Engineer: The target is a Legionellaceae acetyltransferase, from the group that includes ribosomal protein N-acetylases: MITLREPSAQDEAIFVSTMKNSRDFHFPFITAPCSSEEFQTYLTKSQLESEQYYIAWDSNQQIIGVFNISGIMHGVFKSAYLGYYASVDHAKKGLMSQALKLVLKEIFTSLDLHRIEANIQPGNSASIHLITRNGF

The starting nanobody, numbered sequentially, is: EVQLAESGGGLVEPGGSLRLSCAASGRIEDYSRMGWGRQAPGKQRELVATIENSGSALYVDSVKGRFTISRDNAKNTVYLQMNSLKPEDTAVYYCNARPKDGLVIRSRSWGQGTQVTVSS

This is the structural model for those sequences.
């Protein structure tokens, strides 16, 4: 069972530890918050009206991955950017794919957005993808 | 639905202090975050400070060290102590409350605002 939650101050220790342990997996394309100071900056950004961040948790209260919706534009465009990255322990497991589906559902229903540019994994086979509510 | 009523705004000289209060119609413990935003003329509303049920507070860089958010659960009230005020702090200040549902997006409740003017 997957739980999506906004970042909280109580998440700091497990978030920083998880991202430090995932640093080699993320290098060189993903730079996740890996210190108390970086997590505090991340947490402050999560409170901006243009931002909606989620952390996905497994049933053992371990982090599956992080989903950061940013640059939310309502009005005529109804668009945003989505960046996301998994913990190293969930990199090849179906839980991250399930979490992404839940987040995309929130994007196109509760947020009422029409299009998203997703940065799923930098590299030759992964980059920014355009996802629209009509194409899904 | 919580109703939020801000008070404590006013006209103050640069370097002065004000304390804003936000009285809630219900229990503020029922919300994951309480906070303050502000909107200057011709600008979008911006974050100022938030406080979680745990008491952990967050501030935007422009107010760090000058502003302090606090809460009094017994009085269902949130405060913003504003020190060393600058003309750029001039804005309508709004209290907000965020529900305890991490999946509900942009469901903050907002007050009607209190004007703060920093002018010589």
């Amino acid at each position: 069972m997957i739980t999506l939650r906004e970042p909280s101050a109580q998440d700091e220790a497990i978030f920083v530890s998880t991202m430090k342990n995932s640093r080699d997996f993320h290098f060189p394309f993903i730079t996740a918050p890996c210190s108390s100071e970086e997590f505090q900056t991340y947490l402050t950004k999560s409170q901006l009206e243009s931002e909606q961040y989620y952390i996905a948790w497994d049933s053992n209260q371990q982090i599956i991955g992080v989903f950061n919706i940013s640059g939310i534009m309502h009005g005529v465009f109804k668009s945003a950017y989505l960046g996301y990255y998994a913990s190293v322990d969930h990199a090849k497991k179906g839980l991250m794919s399930q979490a992404l589906k839940l987040v995309l559902k929130e994007i196109f229903t509760s947020l009422d957005l029409h299009r998203i540019e997703a940065n799923i994994q930098p590299g030759n086979s992964a980059s920014i993808h355009l996802i629209t509510r009509n194409g899904f | 639905e919580v109703q939020l009523a801000e008070s404590g705004g006013g006209l103050v000289e640069p370097g002065g202090s004000l304390r804003l209060s936000c009285a809630a119609s219900g229990r503020i413990e029922d919300y994951s975050r309480m906070g303050w935003g502000r909107q200057a003329p011709g600008k979008q509303r911006e974050l100022v400070a938030t406080i979680e049920n745990s008491g952990s507070a967050l501030y935007v860089d422009s107010v760090k060290g000058r502003f302090t958010i606090s809460r009094d659960n017994a009085k269902n009230t949130v405060y913003l102590q504003m020190n060393s005020l600058k003309p750029e702090d001039t804005a309508v200040y709004y209290c907000n409350a965020r529900p305890k549902d991490g999946l509900v997006i942009r469901s903050r409740s907002w007050g009607q605002g209190t004007q703060v003017t920093v002018s010589s």

Analyst: All structures and outcomes here are computed predictions, not measurements.

Engineer: What does S56K+L58N do in the binder's CDR2?

Analyst: It ranks far lower than the start, with no reliable pose. S56 grazed target A9, and L58 lay against target L43. A long lysine may crowd the first spot, or asparagine may cover the second poorly.

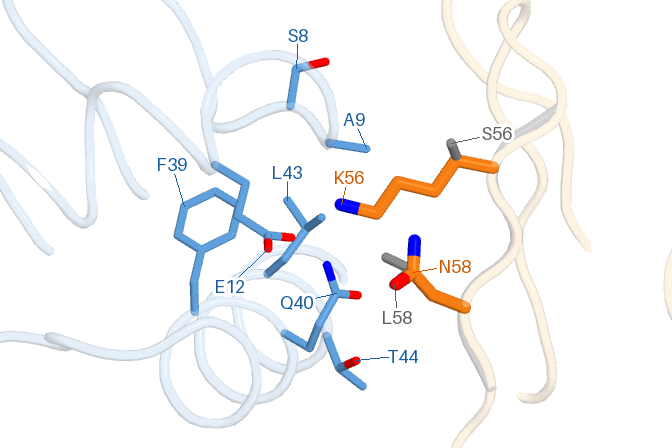
S56K+L58N overlaid near target A9 and L43, with old side chains gray, new ones orange and target residues blue. The close-ups each come from a single predicted structure, whose polar contacts are dashed; the discussion ignores those that don't recur across predictions.

Engineer: And R33L, in CDR1?

Analyst: This mutant ranks lower, and its placement is uncertain. R33 formed a salt bridge with target E6 and hydrogen bonds to Q47 and the P7 backbone. Leucine's side chain can do neither job.

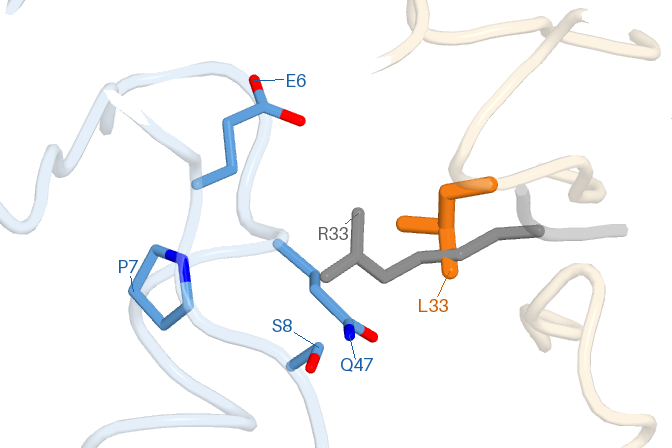
R33L beside target E6, P7 and Q47.

Engineer: What about R98S, in CDR3?

Analyst: It also ranks lower, without a dependable pose. Serine gives up R98's salt bridge to target E6, which may matter in this version of the loop.

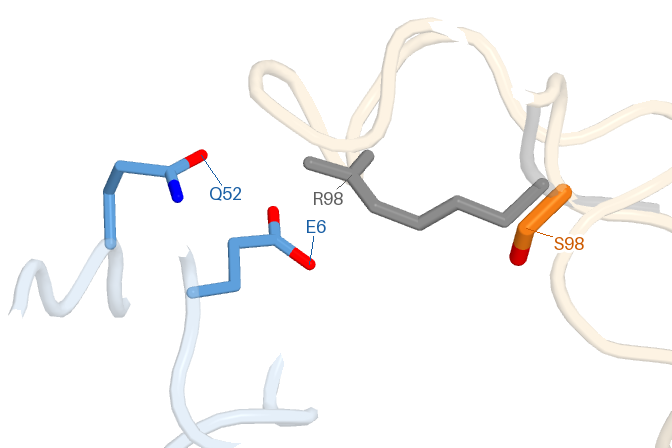
R98S with target E6 and Q52.

Engineer: How does T50N+R106W fare?

Analyst: Lower than the start, and the docking is unclear. T50 in CDR2 rested on target Q47, while R106 in CDR3 had no stable partner. Either the altered Q47 contact or tryptophan's bulk could be responsible.

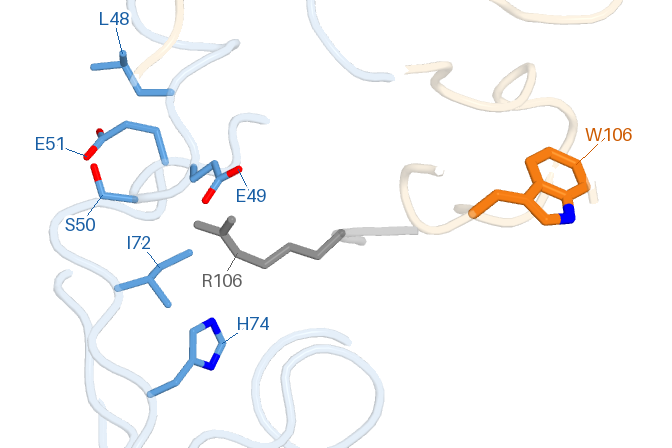
R106W overlaid near target L48, E49 and H74.

Engineer: Suppose R98S comes with a second CDR3 replacement, as R98S+V104G?

Analyst: That ranks higher and becomes the best design so far. S98 loses the bridge to target E6, and G104 skims E6, Q52, Y54 and L111, where valine had no lasting contact. The binder shifts: I105 trades its packing on target Q52, Y54 and L111 for contact with E49 and a backbone hydrogen bond to Q52. Since R98S alone ranks lower, glycine makes the difference, perhaps by letting the loop bend.

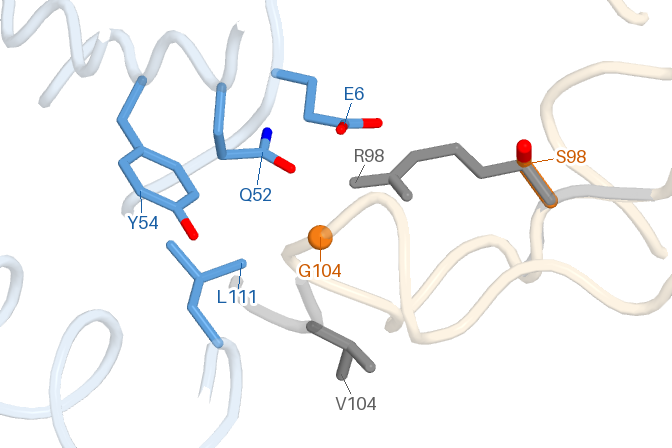
R98S+V104G near target E6, Q52 and Y54, with the old binder laid onto the new pose.

Engineer: Building on that, L58Q+I105V?

Analyst: The ranking rises again, so both are kept. Q58 reaches target T44 as well as L43, and the smaller V105 settles against target S110 and L111. In the shifted pose, binder R106 gains a salt bridge to target E6, a hydrogen bond to the S46 backbone and contact with Q47, while binder R45 loses its bridge to target E49. Neither replacement can take sole credit.

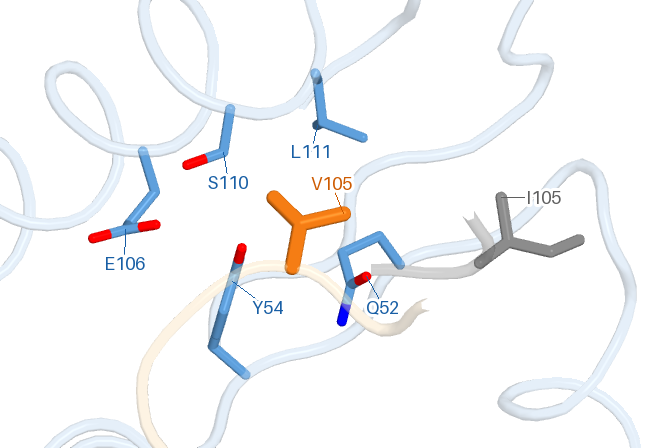
I105V near target S110 and L111, with the old binder laid onto the new pose.

Engineer: What happens with Y59F+G102Y+R106L?

Analyst: It falls far below the best design so far, with no trustworthy pose. Y59 in CDR2 and G102 in CDR3 only brushed the target. R106, however, bridged to target E6 and hydrogen-bonded to the backbone of S46, L48 and E51. Losing that network is the likeliest cause.

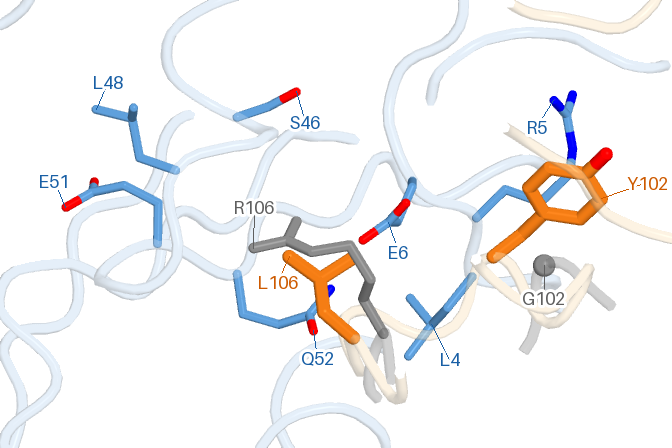
G102Y and R106L overlaid near target L4, E6, S46 and E51.

Engineer: And R33G+E52D+G104Y, across all three CDRs?

Analyst: Far lower too, and the pose is unresolved. Glycine removes R33's bridge to target E6, aspartate may fall short of E52's hydrogen bonds to target S8 and A9, and tyrosine adds bulk where G104 passed close to target Y54. Any of these could hurt.

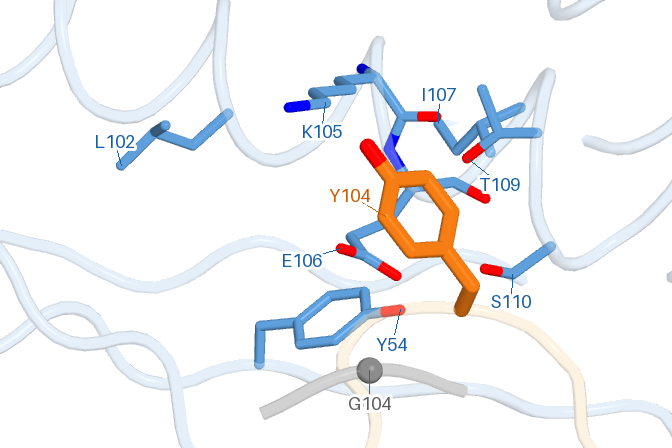
G104Y overlaid near target Y54 and E106.

Engineer: Where does Q58L+D101S land?

Analyst: Lower. L58 keeps target L43 but loses T44, and CDR3 position 101 has no stable contact either way. Binder R45 regains target E49, but V105 leaves target S110 and R106 loses its bridge to target E6, suggesting that the effects spread through CDR3.

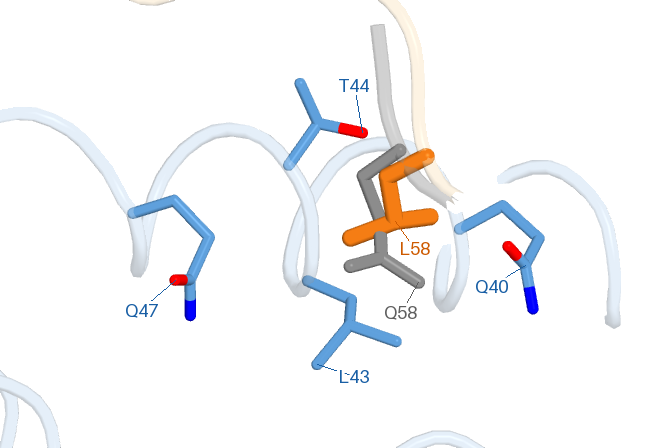
Q58L beside target L43 and T44.

Engineer: What about S56A alone?

Analyst: It ranks higher and is carried forward. Like serine, alanine only grazes target A9, so the contacts don't explain the gain. A small nonpolar group may simply suit that neighbor.

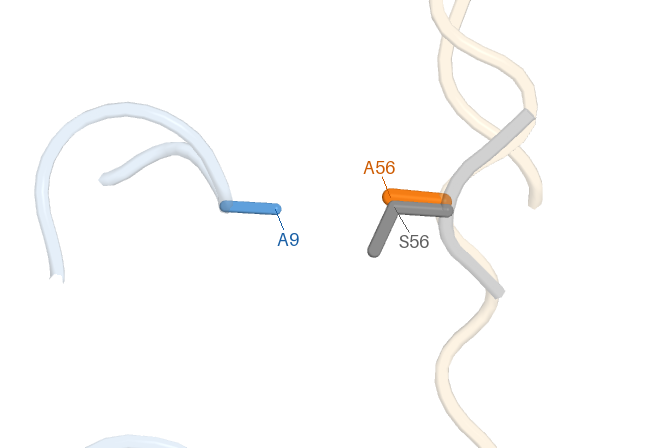
S56A next to target A9.

Engineer: Next, Q58L+L103W?

Analyst: This one ranks below the best design so far. L58 still touches target L43 and T44, but in CDR3, W103 rests on target S110 instead of leucine's partners, L4 and E106. The binder moves, V105 loses target S110 and L111, and R106's bridge to target E6 breaks. The ring may be displacing the valine.

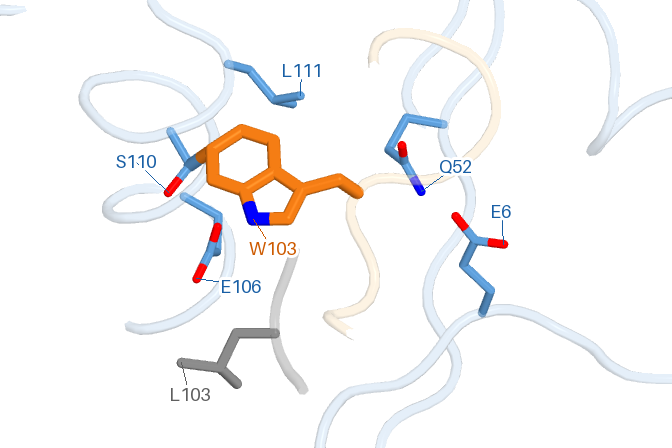
L103W near target E106 and S110, with the old binder laid onto the new pose.

Engineer: What does K100P do in CDR3?

Analyst: The ranking drops a long way. Neither residue holds a contact with the target, yet the pose shifts, with the same losses at V105 and R106. Proline restricts the backbone, so it probably distorts the loop that positions them.

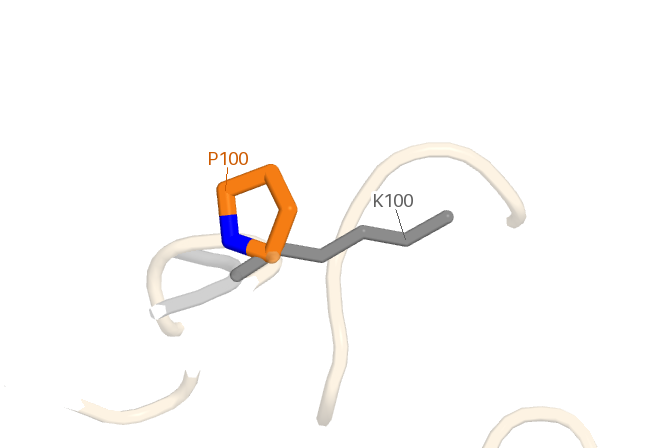
K100P, with no target residue close enough to draw.

Engineer: And S32A+Q58L?

Analyst: That mutant ranks far lower. Position 32 in CDR1 has no steady partner before or after, and L58 loses target T44. As the binder shifts, R33 lets go of the target's P7 backbone, L103 of L4, and V105 of S110. S32 might support CDR1's shape, but its effect isn't isolated.

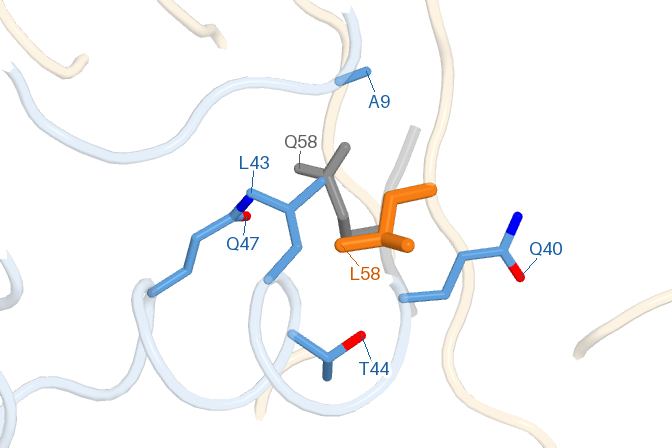
Q58L near target L43, T44 and Q47.

Engineer: How about combining Q58L+D101S+L103W?

Analyst: It comes out lower. W103 meets target Y54 and S110 and hydrogen-bonds to E106, while S101 stays uninvolved and L58 loses target T44. The shifted pose again costs V105 its contacts with target S110 and L111, and R106 its bridge to E6. Tryptophan's new contacts apparently don't compensate.

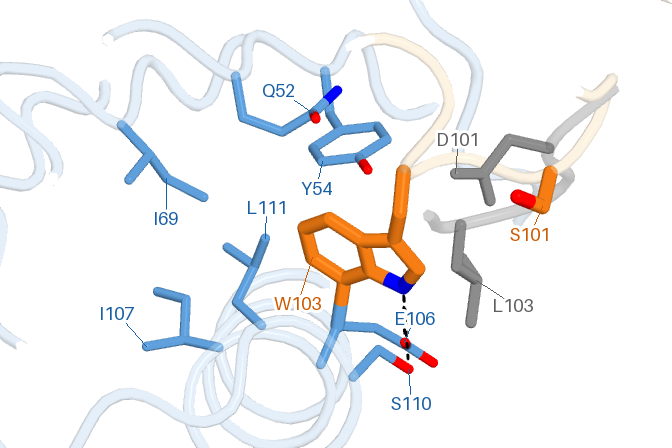
L103W and D101S with target Y54, E106 and S110, the old binder laid onto the new pose.

Engineer: What about G102E+L103W+S107K, all in CDR3?

Analyst: This ranks higher, and all three are kept. W103 retains target L4 and E106 and adds Y54, L102 and V103, a largely hydrophobic patch suited to a broad ring. V105 gains a backbone hydrogen bond to target E106. E102 gives up glycine's faint touch on target L4, and neither it nor K107 has a stable partner. Tryptophan's fit may depend on these neighbors or on retaining Q58.

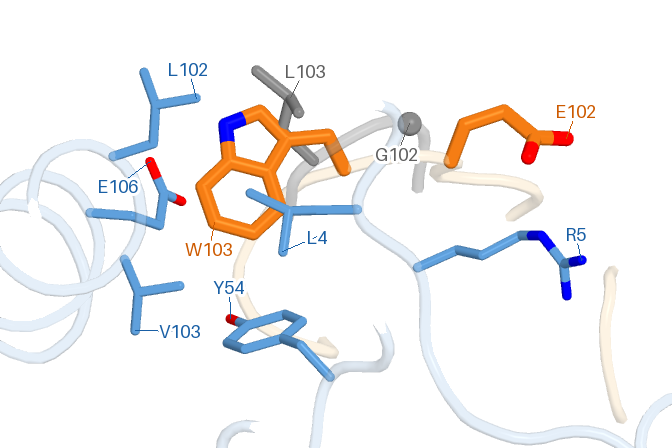
L103W and G102E with target L4, Y54, L102 and V103.

Engineer: What does R33L do in this background?

Analyst: It ranks far lower, with no convincing pose. The links to target E6 and the P7 backbone are removed, and the remodeled CDR3 doesn't appear to make up for them.

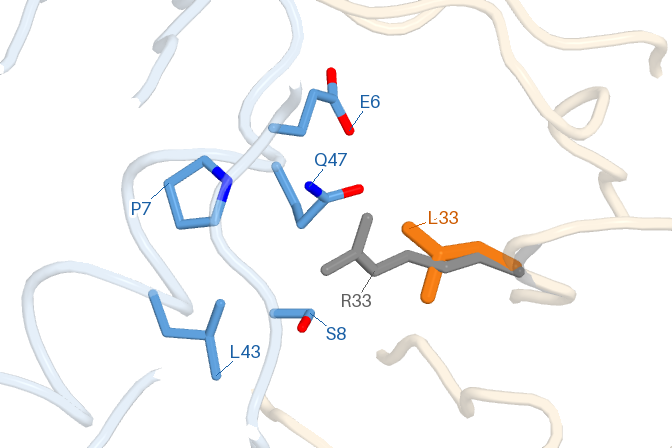
R33L overlaid near target E6, P7 and Q47.

Engineer: And E52F+R106D?

Analyst: Far lower, again with uncertain docking. Phenylalanine cannot make E52's hydrogen bond to the target's A9 backbone. Aspartate removes R106's network and could put a negative charge near target E6. Both plausibly contribute.

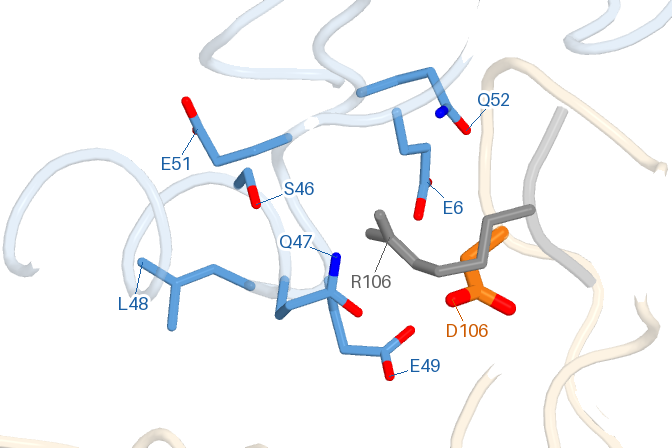
R106D overlaid near target E6, S46 and E51.

Engineer: Which design is best overall?

Analyst: The one carrying S56A+L58Q+R98S+G102E+L103W+V104G+I105V+S107K. It ranks far higher than the start, with a confidently predicted interface: EVQLAESGGGLVEPGGSLRLSCAASGRIEDYSRMGWGRQAPGKQRELVATIENSGAAQYVDSVKGRFTISRDNAKNTVYLQMNSLKPEDTAVYYCNASPKDEWGVRKRSWGQGTQVTVSS

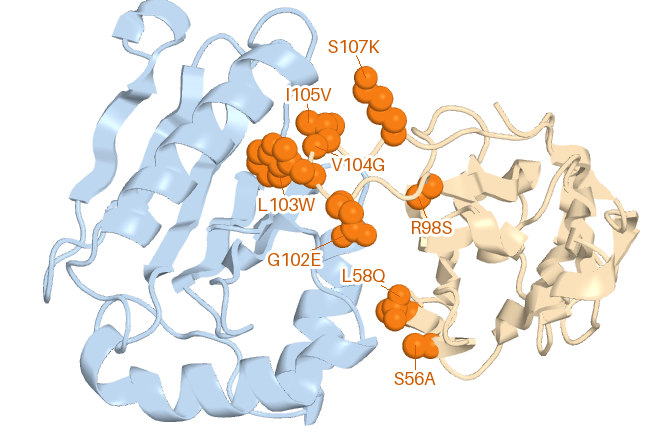
The final complex, with the target pale blue, the binder pale orange and changed side chains as orange spheres.

Engineer: So what does this target want from a binder?

Analyst: The predictions favor arginines at binder positions 33 and 106, both pairing with target E6 and hydrogen-bonding to nearby backbone. Binder L47, T50 and R108 gather around target Q47, with R108 also bridging to target E49. In CDR2, they favor glutamate at 52 for target S8 and A9, alanine at 56, and probably glutamine at 58 for target L43 and T44, although Q58L never appears alone.

In CDR3, they favor glycine at 104, whose backbone bonds to target Y54, and a compact valine at 105 against target S110 and L111. Tryptophan at 103 suits the patch around target L4 and Y54, but ranks higher only alongside Q58, E102 and K107. Avoid stripping the charge from R33 or R106, putting proline at 100, or adding bulk that pulls V105 and R106 away from their partners.